# A helical minibinder across the charged and nonpolar surfaces of NiaR

This site on NiaR, a probable transcription repressor from Bacillota, poses a problem of mixed chemistry. Arginines flank a nonpolar stretch of helix, and hydrophobic strand residues lie next to polar loops. A binder has to cover the greasy surfaces without stranding the charges and hydrogen-bonding groups beside them.

Target sequence: MNAAQRRECILTRLNSAGAPLSASTLAAELGVSRQIVVGDVALLRAGGAQIDATPRGYQLHPAEKGYTGILACVHCTQEEMRRELYTVVDQGGTVVDVAVENSLYGEIRATLNLCNRYDVDNFIRQAADAPESLLSRMTGGVHLHTLRCPDKDTFARIRDALEQQGLLYRKE

Starting minibinder, 84 residues: GEALERLFREIRRMFDDFLRRAPGWSEREFFREWGQISRDYWSRLDRIPLTEEEEFEADRFYLMLGDEMFIAYIRLKLREMMRQ

Computed backbone of the complex, before any changes:
């Protein structure tokens, strides 16, 4: 069993469990060390899995109400990024997180929870305050957003609006 | 116990320094430096006998650092985009 398959097993096990599962329990079931399981949970969380660490073990959060969708976006400028994020929040969506591809760790997520233009402006301002890095903005050319919307029609409208602005990634 | 709490404080100091220095790094440097902290943590943790409660605390501490590290990484990537 490779590491990716092992992490899928952890998610499946947590999804089917009626109670939290300890790192020791998962380690024993998978035939690996507890350290490996903790690292797997860290990577699953970075990939967007909503795993709580509790004193009795790990558990998945229940599904949230509303519609949740994922969009792959591309932009090269701060103005394009602002337009992307404004488009989402102006139509009633929440930008839950951002995920980027990393050659070492795979997909990495950061929680944003941007609900309105004020949140977007604060986020952009905070991101602009740090010293620069020359890493390619196009780490594989794509970043992912998890959006939470009132319904799937809202998600579709946001998707269509971003597509018309040329901000969606298309691998064709 | 006291040994575990001392480890947490020392690793937290190293990690806070890592966060302060990270904006000036390439992606490769970022993950090399994180890897050093992660390896140091697990290596030192392995030498401390832990109760079941302490194992949870140690796991939670590592997961918290990981969450903070990935946020810092995302901010690094977004700064690149904002600068052109």
């Amino acid at each position: 069993m490779n590491a990716a398959q092992r992490r899928e097993c952890i998610l499946t096990r947590l999804n089917s469990a009626g109670a939290p599962l300890s790192a020791s329990t998962l380690a024993a079931e998978l035939g690996v060390s507890r350290q490996i399981v903790v690292g797997d949970v860290a990577l699953l969380r970075a990939g967007g899995a909503q795993i709580d660490a509790t004193p009795r073990g790990y558990q998945l959060h229940p599904a949230e109400k509303g519609y949740t969708g994922i969009l792959a976006c591309v932009h090269c400028t701060q103005e394009e990024m602002r337009r992307e994020l404004y488009t989402v929040v102006d139509q009633g969506g929440t930008v839950v997180d951002v995920a980027v591809e990393n050659s070492l760790y795979g997909e990495i997520r950061a929680t944003l929870n941007l609900c309105n233009r004020y949140d977007v402006d604060n986020f952009i301002r905070q991101a602009a305050d740090a010293p620069e890095s020359l890493l390619s903005r196009m780490t594989g050319g794509v970043h992912l957003h998890t959006l939470r919307c009132p319904d799937k029609d809202t998600f579709a409208r946001i998707r269509d609006a971003l597509e018309q602005q040329g901000l969606l990634y298309r691998k064709e | 116990g006291e040994a575990l709490e001392r480890l947490f404080r020392e690793i937290r100091r190293m990690f806070d320094d890592f966060l302060r220095r990270a904006p000036g790094w390439s992606e490769r440097e970022f993950f090399r430096e994180w890897g050093q902290i992660s390896r140091d943590y697990w290596s030192r943790l392995d030498r401390i006998p832990l109760t079941e409660e302490e194992e949870f605390e140690a796991d939670r501490f590592y997961l918290m650092l990981g969450d903070e590290m990935f946020i810092a990484y995302i901010r690094l990537k977004l700064r690149e985009m904002m600068r052109q």

All structures and binding effects described here are computed, not measured.

The binder's helix 3 spans the site, pairing its D59 and D67 with target R34 and R45, while helix 2 contributes E27, F31 and W42. Each candidate carries one binder substitution and is compared with the parent, the best design so far. The parent changes only when a substitution is kept.

## Helix 3 and the rim of the site

Swapping in Q84F is predicted to leave binding about as it was. At the binder's C-terminus, glutamine only grazes target R137, whereas phenylalanine lies against target E132. A ring on a chain end, beside a charged residue, probably buries little useful surface.

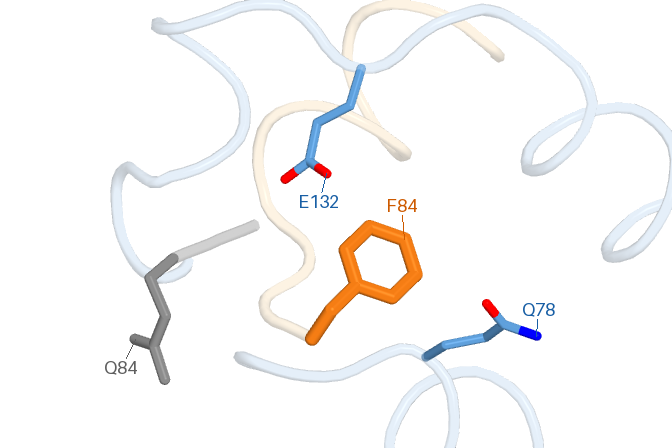
Q84F near target Q78 and E132, with the old binder laid onto the new pose, the old side chain gray, the new one orange and target residues blue. Throughout, dashed lines are the polar contacts of just the one model drawn; some don't hold up in repeat predictions, and the text doesn't count them.

The binder with W34F roughly matches the parent in predicted binding. This helix 2 tryptophan just reaches target Y105, and the smaller phenylalanine has no lasting contact with the target. So faint a touch appears to be dispensable.

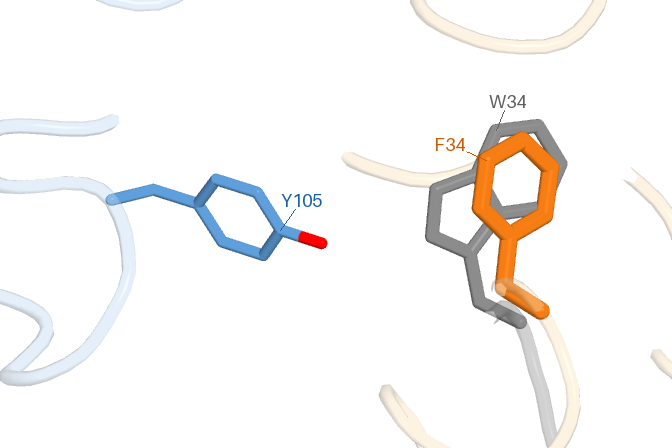
W34F beside target Y105.

Given I71H, the candidate is expected to surpass the parent. Isoleucine at this helix 3 position does not consistently meet the target, but histidine rests against target A110, in a strand. The flat, partly polar ring may suit that surface better than a branched hydrocarbon. I71H is kept.

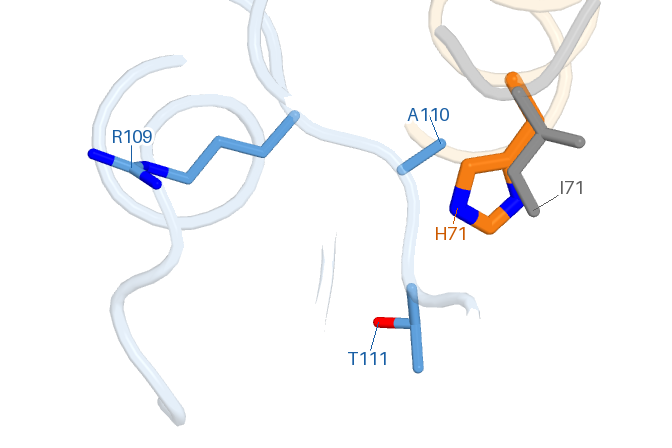
I71H with target R109, A110 and T111.

For binding to the target, R75L is computed to be beneficial. One helical turn farther on, an arginine with no regular partner gives way to a leucine that meets target F123 and A127. Covering this nonpolar patch plausibly explains the gain, although binder E27 also acquires a hydrogen bond to target S103. R75L is carried forward.

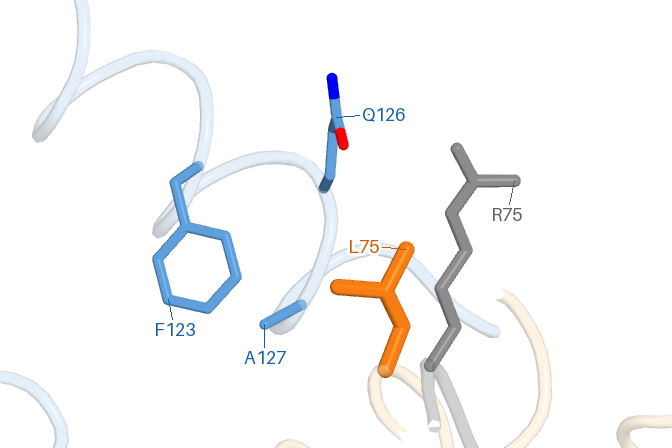
R75L with target F123, Q126 and A127.

The P23R candidate shows essentially unchanged binding in the prediction. Proline in helix 1 touches target A130 and P131, and arginine retains only P131. Binder E80 also leaves target M138, but these losses seem to cost little.

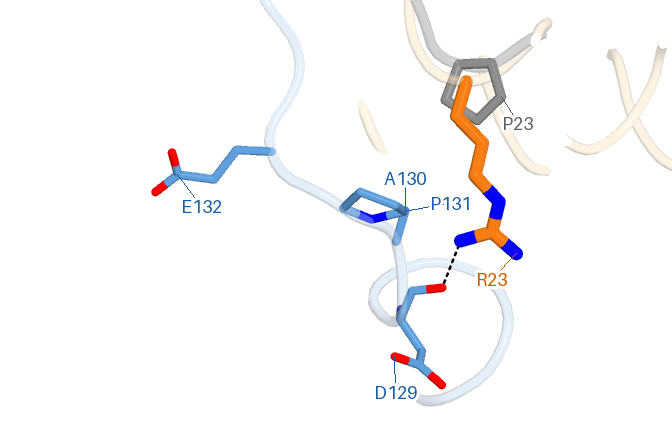
P23R beside target residues D129 through E132.

## The target's R34 patch and the binder's helix 2

Swapping in D59F is predicted to make a far weaker binder. Aspartate on helix 3 forms a salt bridge with target R34 and touches target V38. With phenylalanine, the binder cannot be placed reliably, so its new contacts are unknown. The likely cause is a bulky, uncharged ring standing where the arginine's counter-charge used to be.

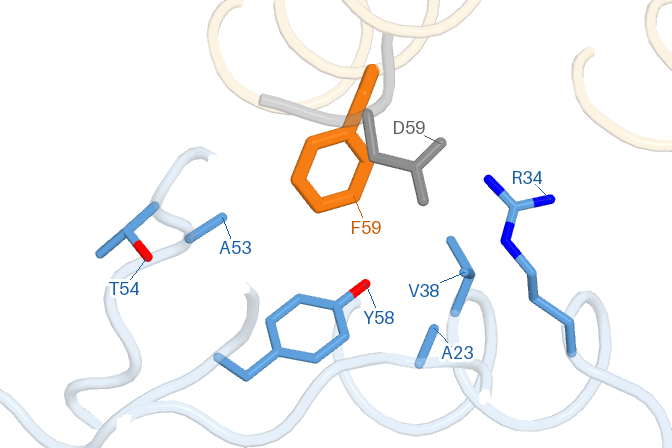
D59F among target R34, V38, A53 and Y58.

The binder with W42F is expected to underperform the parent. Tryptophan on helix 2 spans target Q35 and V38, while phenylalanine reaches only Q35. Binder L63 also loses V38, though binder Y62 gains it. The smaller ring apparently covers this target helix less well.

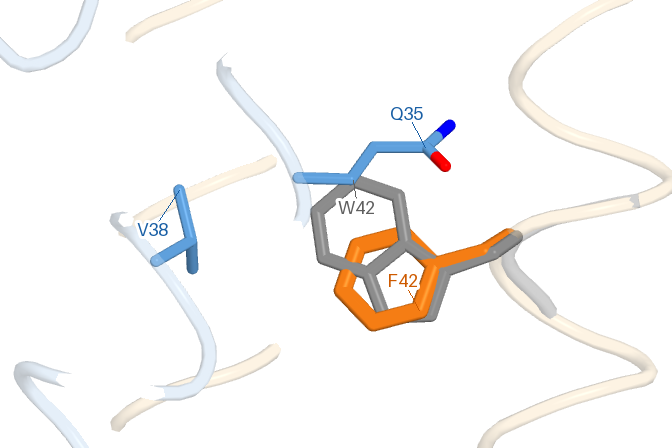
W42F with target Q35 and V38.

Given F31M, the candidate is predicted to fall short of the parent. Phenylalanine on helix 2 lies across target N102, L104 and Y105, and methionine keeps only Y105. The hydrogen bond from binder E27 to target S103 also disappears. A flexible chain seems a poor replacement for a broad, rigid ring here.

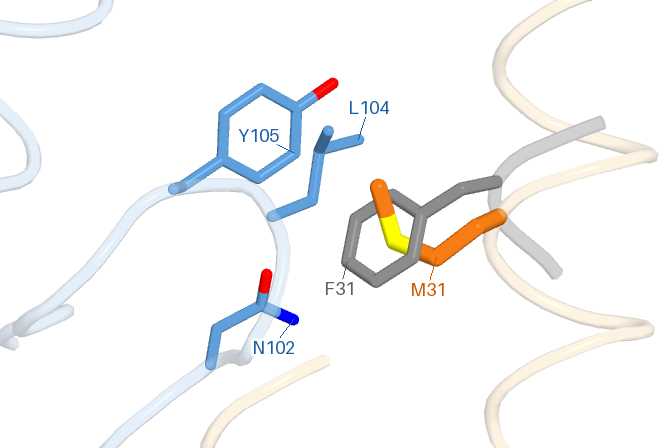
F31M with target N102, L104 and Y105.

## Along the binding face of helix 3

For predicted binding, M81H is of little consequence. The binder's methionine leans on target M138 and G141, whereas histidine merely skims target T139, G140 and G141. Neighboring binder residues shed contacts too, so the contacts alone do not explain the even result.

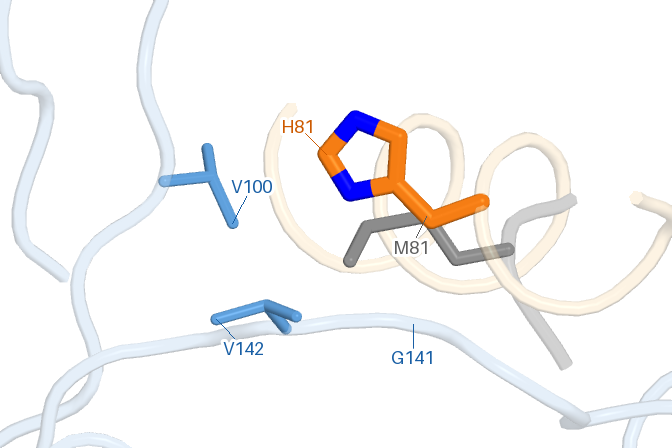
M81H near target V100, G141 and V142, with the old binder laid onto the new pose.

The E80D candidate shows better computed binding. Glutamate rests against target M138, while aspartate hydrogen-bonds to target S136 through both side chain and backbone. Elsewhere, binder P23 gains a main-chain hydrogen bond with target L134, although binder L78 loses some packing. Since the charge is unchanged, the shorter reach probably positions the carboxylate better. E80D joins the parent.

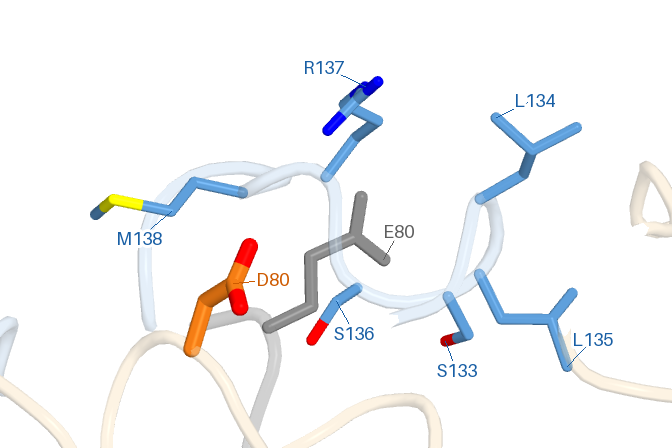
E80D beside target residues S133 through M138.

Swapping D59F into this new parent again leaves a far weaker binder in the prediction. The salt bridge to target R34 is forfeited, and no dependable bound arrangement emerges. The improvement at the other end of the helix evidently cannot compensate.

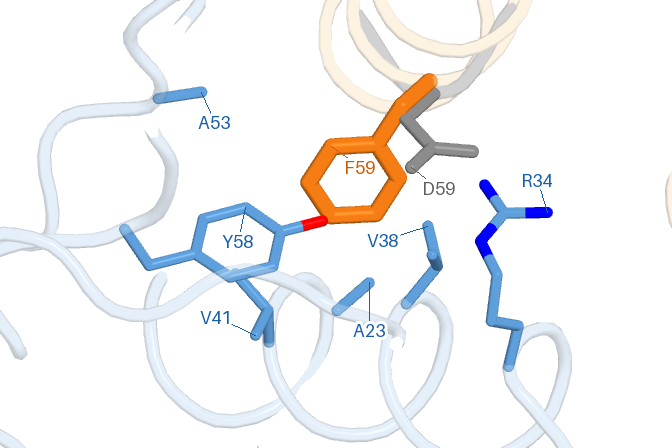
D59F near target R34, V38, V41 and Y58, with the variant laid onto the earlier design's pose.

The binder with I74V is predicted to outbind the parent. Isoleucine contacts target V100, I108, R109 and A110, and valine, one carbon smaller, holds all but R109. Binder L78 now reaches target V98, and binder M81 reaches target H143, while some other contacts lapse. Less bulk may let the helix settle more comfortably onto the strands. I74V is retained.

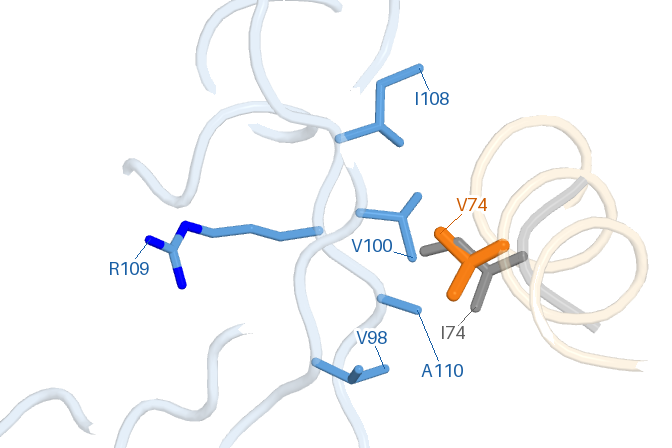
I74V with target V98, V100, I108, R109 and A110.

Given H71W, the candidate is expected to fall far short of the parent. Tryptophan keeps histidine's contact with target A110 and adds target L112 and F123. However, binder R79 loses target P131 and E132, and binder M81 loses its main-chain hydrogen bond with target Q78. The large ring may gain local contact by disturbing the fit farther along the helix.

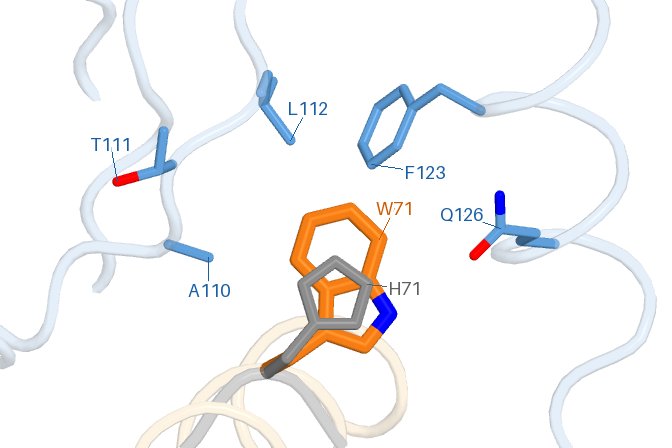
H71W with target A110, L112, F123 and Q126.

For binding to the target, D80L is computed to be harmful. Leucine cannot reproduce aspartate's side-chain hydrogen bond to target S136 and finds no stable partner. The binder shifts, and its P23 and E27 lose hydrogen bonds to the target backbone. Together with E80D, this suggests that both polarity and length matter at position 80.

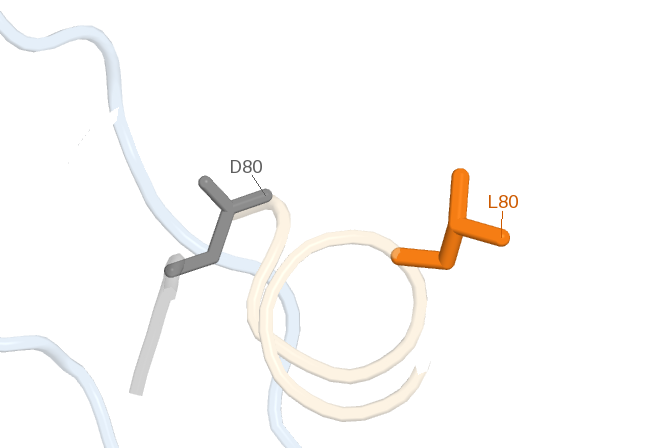
D80L with the old binder laid onto the new pose and no target residue near enough to be drawn.

## Helix 2 and the binder's C-terminal region

The W42H candidate shows much poorer predicted binding. Like phenylalanine, histidine keeps target Q35 but lets go of target V38. It is both smaller and more polar than tryptophan, which may make it especially ill suited to covering a valine.

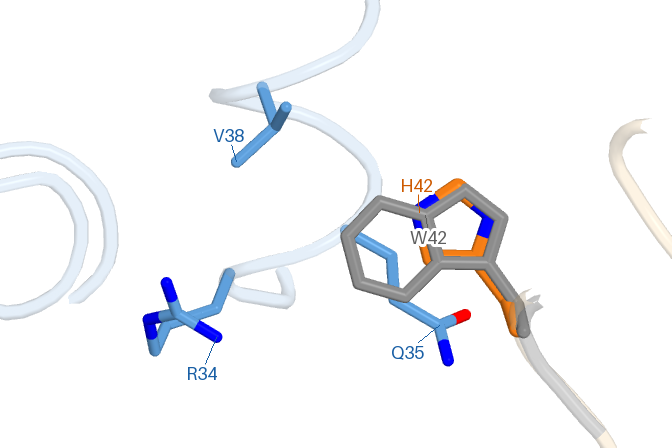
W42H with target R34, Q35 and V38.

Swapping in M82L is expected to leave an about equally good binder. At the end of helix 3, leucine preserves the backbone hydrogen bond to target Q78 and the packing against target M81 and A127. It gives up target F123, I124 and A128, so methionine's longer reach appears optional.

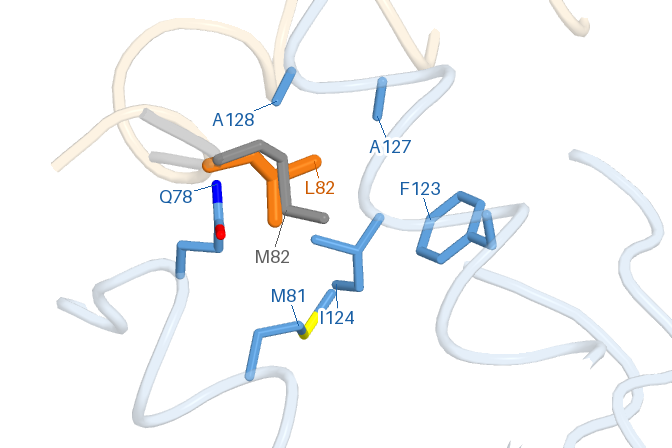
M82L among target Q78, M81, F123, I124, A127 and A128.

The binder with Q84M is predicted to be on a par with the parent. The terminal glutamine, which now brushes target Q78, is replaced by a methionine lying against target T77. Binder M81 meanwhile loses its main-chain bond to target Q78. As with Q84F, a new contact at the chain end brings no evident net gain.

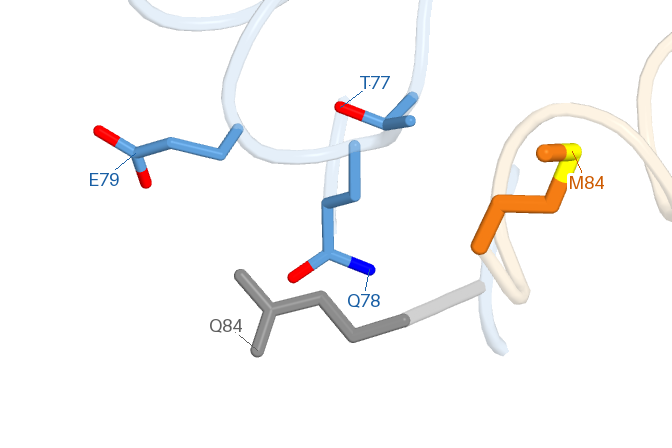
Q84M with target T77, Q78 and E79.

Given R83M, the candidate is expected to bind about as well as the parent. Arginine in the terminal loop makes only glancing contact with target Q78 and A128. Methionine sits more fully on A128, but binder M82 loses target I124 and A128, perhaps an even exchange.

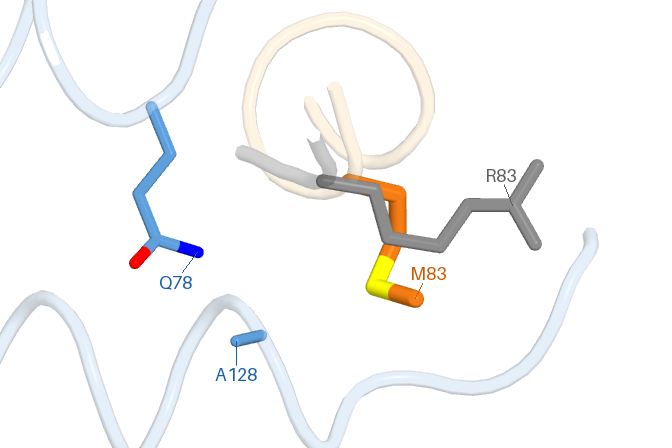
R83M with target Q78 and A128.

## What the NiaR surface asks of a binder

The best design overall carries I71H/I74V/R75L/E80D and is predicted to bind far better than the starting minibinder.

Its sequence: GEALERLFREIRRMFDDFLRRAPGWSEREFFREWGQISRDYWSRLDRIPLTEEEEFEADRFYLMLGDEMFHAYVLLKLRDMMRQ

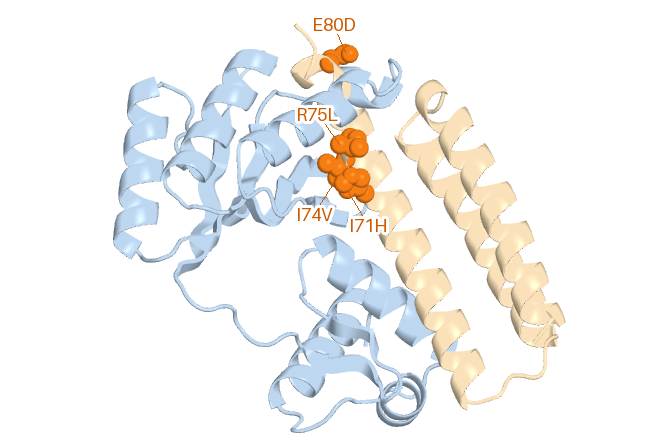
The whole final complex, with the target pale blue, the binder pale orange and the side chains that differ from the start as orange spheres.

The predictions favor aspartate at binder position 59 opposite target R34, tryptophan at 42 over target Q35 and V38, and phenylalanine at 31 against target L104 and Y105. Along helix 3, they favor side chains of modest size: histidine at 71 and valine at 74 on the target's strands, leucine at 75 against target F123 and A127, and aspartate at 80 bonded to target S136. Binder F56, L63, D67, F70 and Y73 also line the modelled interface, though no substitution tests them.

The changes to avoid are hydrophobic replacements for the aspartates at 59 and 80, smaller rings at 42, loss of the ring at 31, and a residue as bulky as tryptophan at 71. Positions 23, 34 and 81 through 84 tolerate the substitutions tried, with no clear predicted benefit.